A methionine on one of the target's helices offers a binder both a flexible, oily side chain to lean against and a backbone to hydrogen-bond with. The target is a GFA family protein from Roseobacteraceae, possibly a single domain of it, and the binder is an 81-residue minibinder. All structures here are computer models, and every effect on binding is predicted from them, not measured.

Target sequence: MDYHAECYCGVVKLAIQGDPVVQCYCHCSSCRKWSGQPVTACILWPEAQVNIVAGRDQMHRHSNTDHPEGGKFSCKICGGAIGTFLPGSRMYDIFGGVLRDFTFQPSSHINYQERVFDLVDGLPKFRDMPEMAGGSGVMLNEAERLAP

Starting binder: NFADEIRIRMLRDAIRWQIVTLENLISDLRAESEGGGGDNSELIKKMRKMIRALRRVVNNSDDIEELEEIIEEYKEFMASL

That methionine is the target's Met132. The binder lays its first helix across the site, with Trp17 beside Met132 and the target's strands, Arg9 and Asp13 along the loop bearing target Ser107, and Ile6 and Met10 near target Pro124. Each variant is compared with the parent sequence, meaning the best design so far. All mutations are in the binder.

## Variant 1: positions 9 and 16

The binder is changed by p.Arg9His and p.Arg16Trp. What follows for predicted binding is severe impairment. In the parent, Arg9 hydrogen-bonds to the backbone of target Pro106 and rests against Ser107, while Arg16 lies on target Val21. Histidine may be too short to reach that backbone, and tryptophan is bulky and rigid, but the variant has no reliable placement from which to tell these explanations apart.

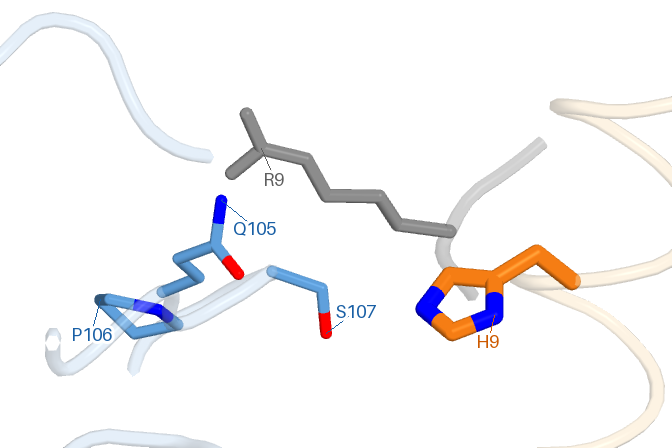
The p.Arg9His site by target Gln105, Pro106 and Ser107, with the old side chain gray, the new one orange and target residues blue. The close-ups each come from a single predicted structure, whose polar contacts are dashed; the description keeps to bonds found in a majority of the models.

## Variant 2: positions 13, 16 and 17

Basically, p.Asp13Ser, p.Arg16Tyr and p.Trp17Leu push predicted binding steeply downward. The parent's Trp17 touches target Val21, Val22, Leu44, Met91, Met132 and Ala133, and hydrogen-bonds to the Met132 backbone. Leucine has neither its breadth nor its ring NH. Asp13, which hydrogen-bonds to target Ser107, is shortened too, and the residue facing Val21 turns aromatic. Any of these could explain why the docking becomes uncertain.

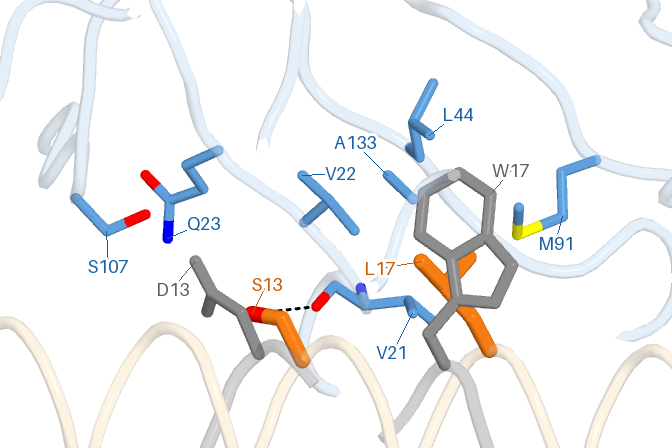
Close-up of p.Trp17Leu and p.Asp13Ser among target Val21, Val22, Leu44, Met91 and Ser107.

## Variant 3: positions 13, 52 and 55

Predicted affinity for the target after p.Asp13Glu, p.Arg52Lys and p.Arg55Lys: greatly reduced. No trustworthy complex emerges, although every charge is preserved. Both arginines sit on the binder's second helix without lasting target contact, so suspicion falls on position 13. Aspartate fits against target Val22 and Met132 while bonding to Ser107, and glutamate's extra carbon may overshoot.

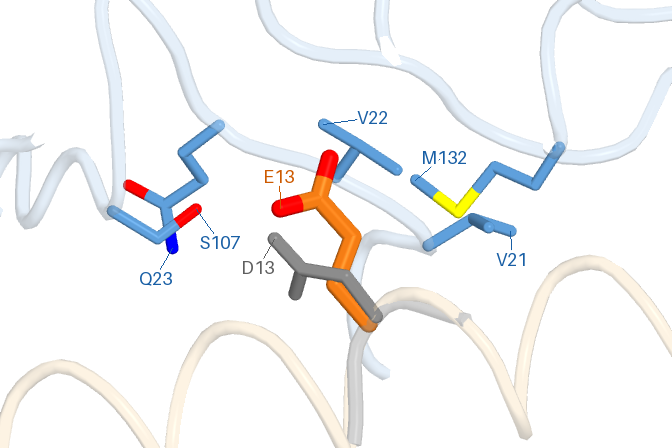
The p.Asp13Glu mutation, overlaid on the parent's pose, near target Val22, Ser107 and Met132.

## Variant 4: positions 2 and 10

With p.Phe2Leu and p.Met10Lys, the modelled result is a major impairment of binding. The binder adopts a different pose, in which neither new residue holds on to the target. Previously Phe2, in the binder's opening loop, touched target Gly122, and Met10 covered target Pro124 and Phe126. Burying a lysine charge against those nonpolar rings would be costly, which may drive the move.

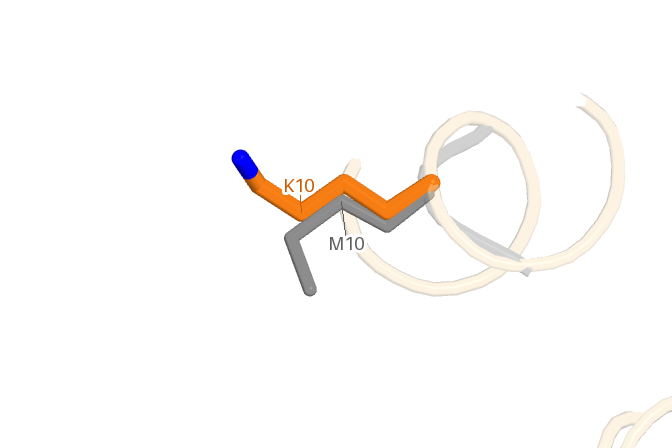
The p.Met10Lys site with the old binder laid onto the new pose, where no target residue is near enough to draw.

## Variant 5: positions 16 and 20

Together, p.Arg16Lys and p.Val20Ile send expected binding sharply downward. In the parent, Arg16 leans on target Val21, and Val20 nestles against target Pro46 and Met91. Isoleucine may crowd that spot, or lysine may be a poor substitute for arginine's flat tip. The variant cannot be placed dependably, so the cause stays open.

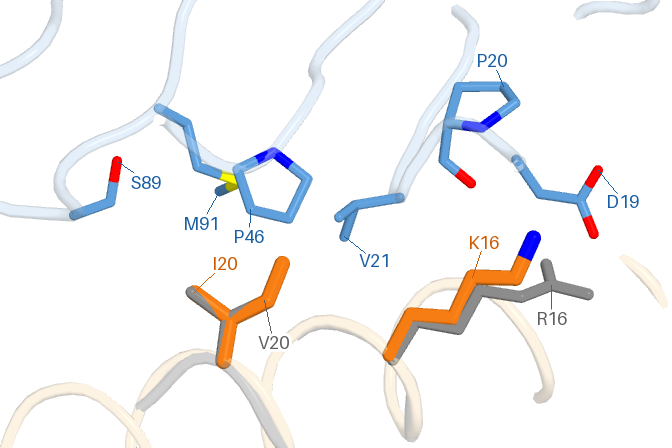
Both p.Val20Ile and p.Arg16Lys, superposed on the parent's pose, beside target Val21, Pro46 and Met91.

## Variant 6: positions 13, 14 and 17

Computed affinity after p.Asp13Glu, p.Ala14Glu and p.Trp17Met: far lower. Again there is no credible docking. Ala14 only grazes target Met132, and glutamate there would bring charge to an oily neighbor. Methionine at 17 stays hydrophobic but gives up the broad ring and its bond to the Met132 backbone, while the lengthened residue 13 may miss target Ser107.

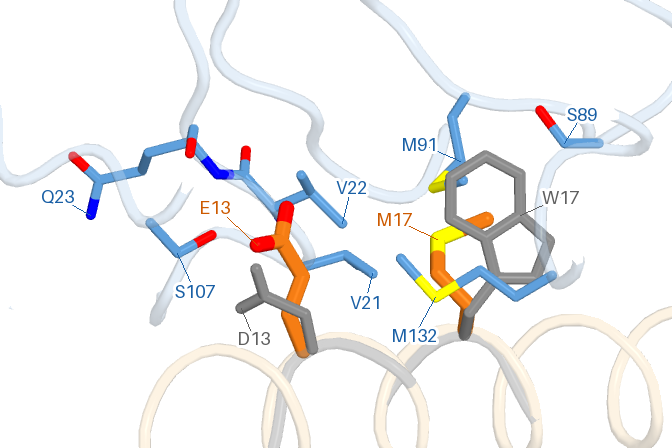
Close-up of p.Trp17Met and p.Asp13Glu on the parent's pose, with target Val22, Met91, Ser107 and Met132.

## Variant 7: positions 10 and 13

The binder takes on p.Met10Lys and p.Asp13Gln, and a large impairment of binding is predicted. Lysine again replaces the nonpolar cover over target Pro124 and Phe126. Glutamine can hydrogen-bond, but it is longer than aspartate and neutral, so it may serve target Ser107 poorly. With the binding geometry unresolved, both remain suspects.

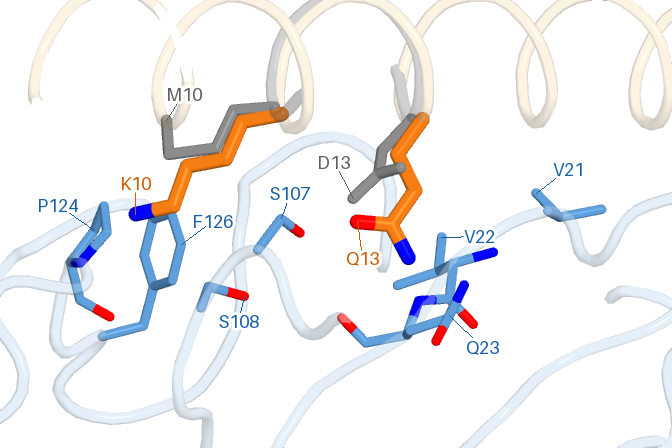
An overlay of p.Asp13Gln and p.Met10Lys on the parent's pose, near target Ser107, Pro124 and Phe126.

## Variant 8: positions 2 and 14

In short, p.Phe2Leu and p.Ala14Leu push modelled binding downward. Leu14 makes fuller contact with target Met132 than alanine does, and binder Val20 picks up target Val21. However, Leu2 lets go of target Gly122, and binder Arg9 no longer rests on Ser107. The larger residue at 14 may nudge the helix, trading contact in one place for contact in another.

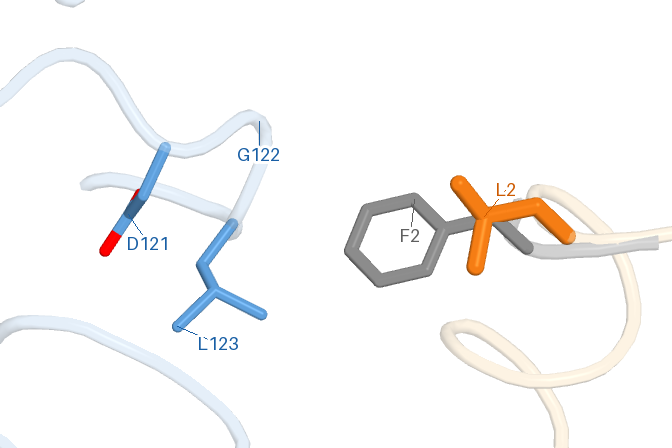
The p.Phe2Leu site next to target Asp121, Gly122 and Leu123.

## Variant 9: positions 9 and 20

Expected affinity after p.Arg9Lys and p.Val20Ile: much reduced. The model finds no convincing arrangement. Lysine keeps the charge but has less reach and fewer hydrogen-bond donors for the backbone of target Pro106. Isoleucine is shared with variant 5, consistent with limited room by target Pro46 and Met91, though it is never tested alone.

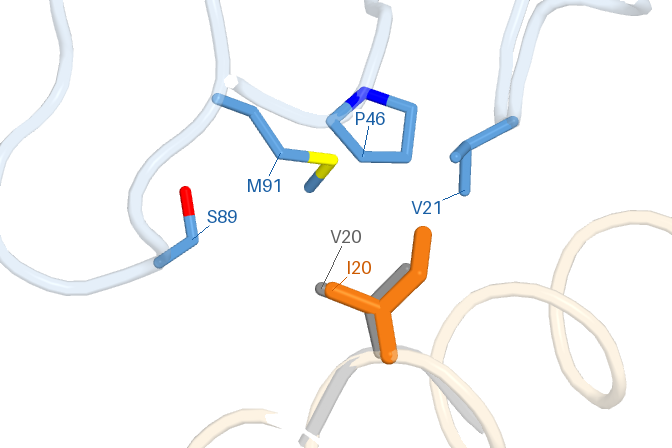
The p.Val20Ile mutation, mapped onto the parent's pose, by target Val21, Pro46, Ser89 and Met91.

## Variant 10: positions 2 and 13

The mutations are p.Phe2Leu and p.Asp13Glu, and what follows in the prediction is heavily impaired binding. The parent's contacts with target Gly122 and Ser107 give way to an ill-defined complex. Variant 8 carries Leu2 with a milder predicted loss, whereas every Glu13 variant fares very poorly. This suggests that side-chain length matters between target Val22 and Ser107.

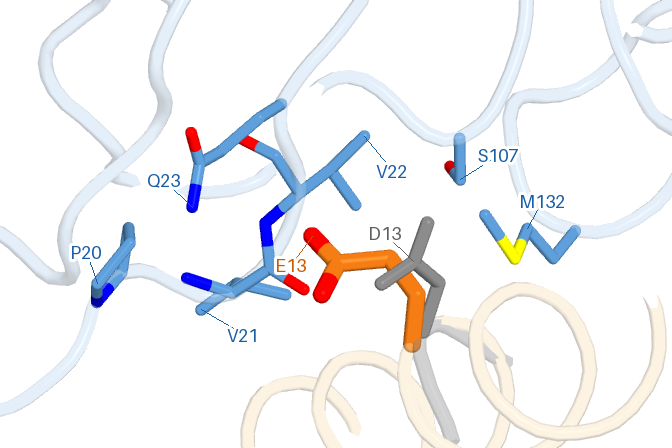
Close-up of p.Asp13Glu set on the parent's pose, facing target Val21, Val22, Ser107 and Met132.

## Variant 11: positions 31 and 58

Basically, p.Ala31Lys and p.Val58Leu push predicted binding upward. Neither position, on the first and second helices respectively, keeps contact with the target before or after. Binder Arg16 does gain a hydrogen bond to the backbone of target Val21. Leucine favors helices more than valine does and might steady the fold, but the contacts do not show how either mutation would help. Both are carried into the new parent sequence.

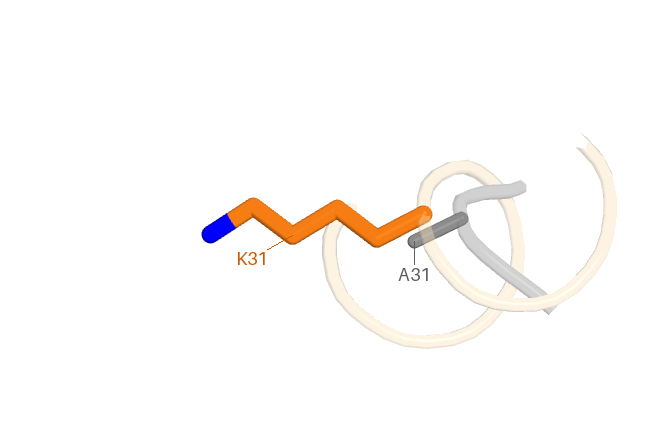
The p.Ala31Lys site, with no target residue close enough to be shown.

## Variant 12: positions 2 and 6

Modelled affinity after p.Phe2Val and p.Ile6Val: essentially unchanged. Val2 loses target Gly122, and Val6 keeps target Pro124 but falls short of Leu123. Meanwhile binder Met10 gains target Met139, perhaps compensating. This end of the interface seems to tolerate smaller nonpolar side chains. The parent sequence is retained.

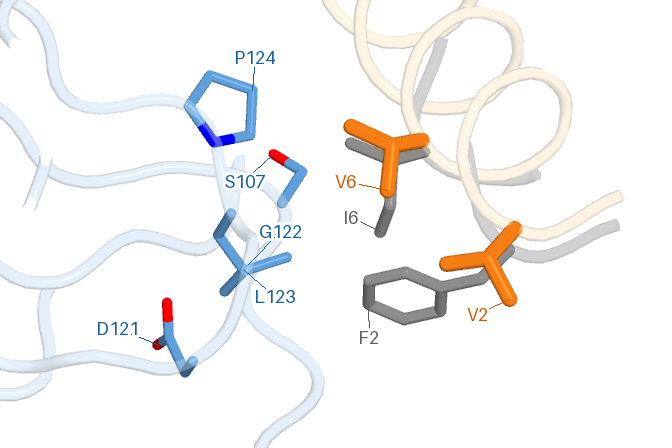
Close-up of p.Ile6Val and p.Phe2Val alongside target Gly122, Leu123 and Pro124.

## Variant 13: positions 9 and 13

The binder is altered by p.Arg9Tyr and p.Asp13His. The computed consequence for binding is drastic impairment. The parent's Arg9 and Asp13 hydrogen-bond to the target's Pro106 backbone and Ser107, respectively. Stiff rings probably cannot put their polar atoms in the same places, although the variant's position is too uncertain to confirm this.

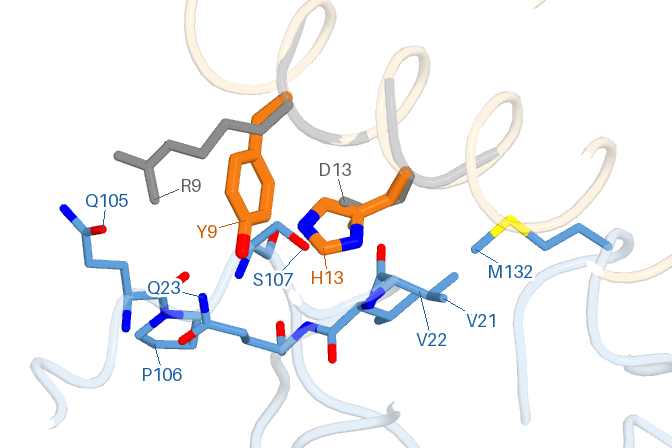
Both p.Arg9Tyr and p.Asp13His, laid onto the parent's pose, near target Val22, Gln105, Pro106 and Ser107.

## Variant 14: positions 4, 10 and 27

Taken together, p.Asp4Arg, p.Met10Leu and p.Ser27Glu move expected binding upward. Leu10 keeps methionine's contacts with target Pro124 and Phe126 and adds Ser107, while binder Phe2 shifts from target Gly122 to Pro124 and Met139. Branched, less flexible leucine may fill this nonpolar patch more snugly. Positions 4 and 27 form no steady target contacts, but Glu27 could pair with the binder's Lys31 a turn away, so the credit cannot be assigned. All three mutations join the parent sequence.

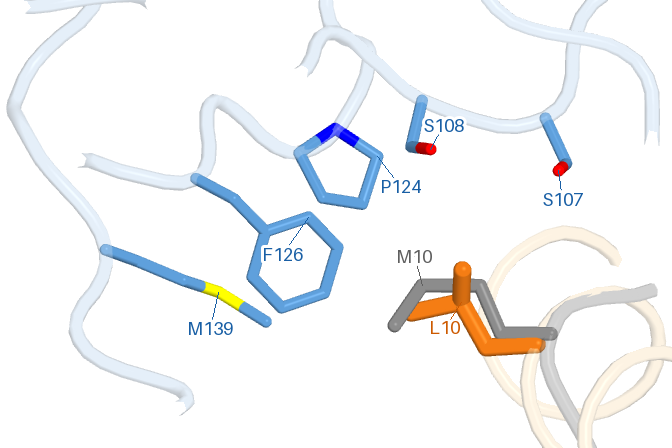
The p.Met10Leu site amid target Ser107, Pro124, Phe126 and Met139.

## Variant 15: positions 2, 9 and 10

Predicted affinity after p.Phe2Asn, p.Arg9Ala and p.Leu10Ala: far weaker. In this parent, Phe2 touches target Leu123, Pro124 and Met139, Arg9 bonds to the backbone of Gln105 and Pro106, and Leu10 covers Pro124 and Phe126. Polar asparagine and small alanines likely remove both the nonpolar cover and the hydrogen bonds, and no reliable docking remains.

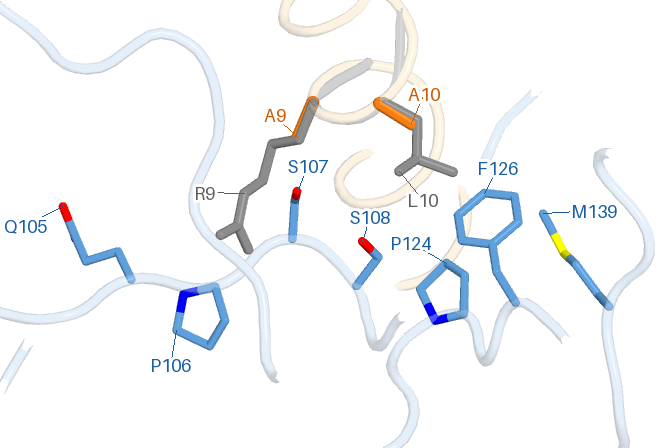
An overlay of p.Leu10Ala and p.Arg9Ala on the parent's pose, with target Gln105, Pro106, Pro124 and Phe126.

## Variant 16: positions 2, 10 and 17

The binder receives p.Phe2Val, p.Leu10His and p.Trp17Tyr. What follows for modelled binding is strong impairment. Val2 disengages, and the more polar His10 retains only target Phe126. Tyr17 still meets target Val22, Met91, Met132 and Ala133, but loses Val21, Leu44, Ser89 and the Met132 backbone bond. Aromatic character alone appears not to replace tryptophan, though the other mutations may share the blame.

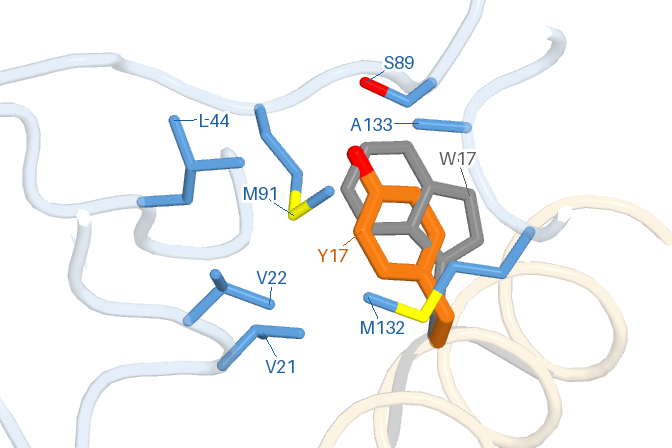
Close-up of p.Trp17Tyr among target Val21, Val22, Leu44, Met91, Met132 and Ala133.

## What this target wants

The best design is variant 14, which carries p.Asp4Arg, p.Met10Leu, p.Ser27Glu, p.Ala31Lys and p.Val58Leu. It is predicted to bind far better than the starting binder, with a confidently modelled interface.

Final binder: NFAREIRIRLLRDAIRWQIVTLENLIEDLRKESEGGGGDNSELIKKMRKMIRALRRVLNNSDDIEELEEIIEEYKEFMASL

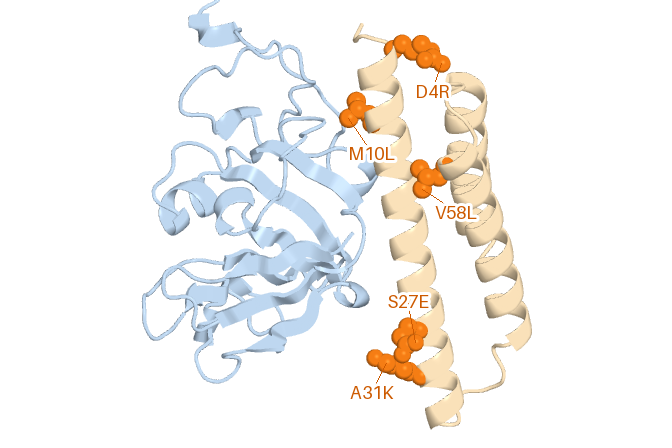
The whole final complex, with the target pale blue, the binder pale orange and side chains that differ from the start as orange spheres.

The predictions favor one helical face combining nonpolar contact with well-placed hydrogen bonds, though no mutation is tested singly. At binder position 17 they favor tryptophan, spanning the target's strands and bonding to the Met132 backbone. They favor long Arg9 for the Gln105 and Pro106 backbone, short Asp13 for Ser107, and a nonpolar residue at 10 over Pro124 and Phe126, with leucine in the best design.

Around these, the favored binder keeps small Ala14 by target Met132, Arg16 on Val21 and compact Val20 against Pro46 and Met91. Its Asn24, never varied, bonds to the target's Ser89 backbone and touches Arg90. Nonpolar residues at 2 and 6 suit the Pro124 loop, with some apparent latitude in size.

The models argue against charged or polar residues at 10, smaller ones at 17, and even conservative swaps such as Lys9, Glu13, Lys16 or Ile20. Positions away from the interface deserve attention, since both predicted gains include mutations there.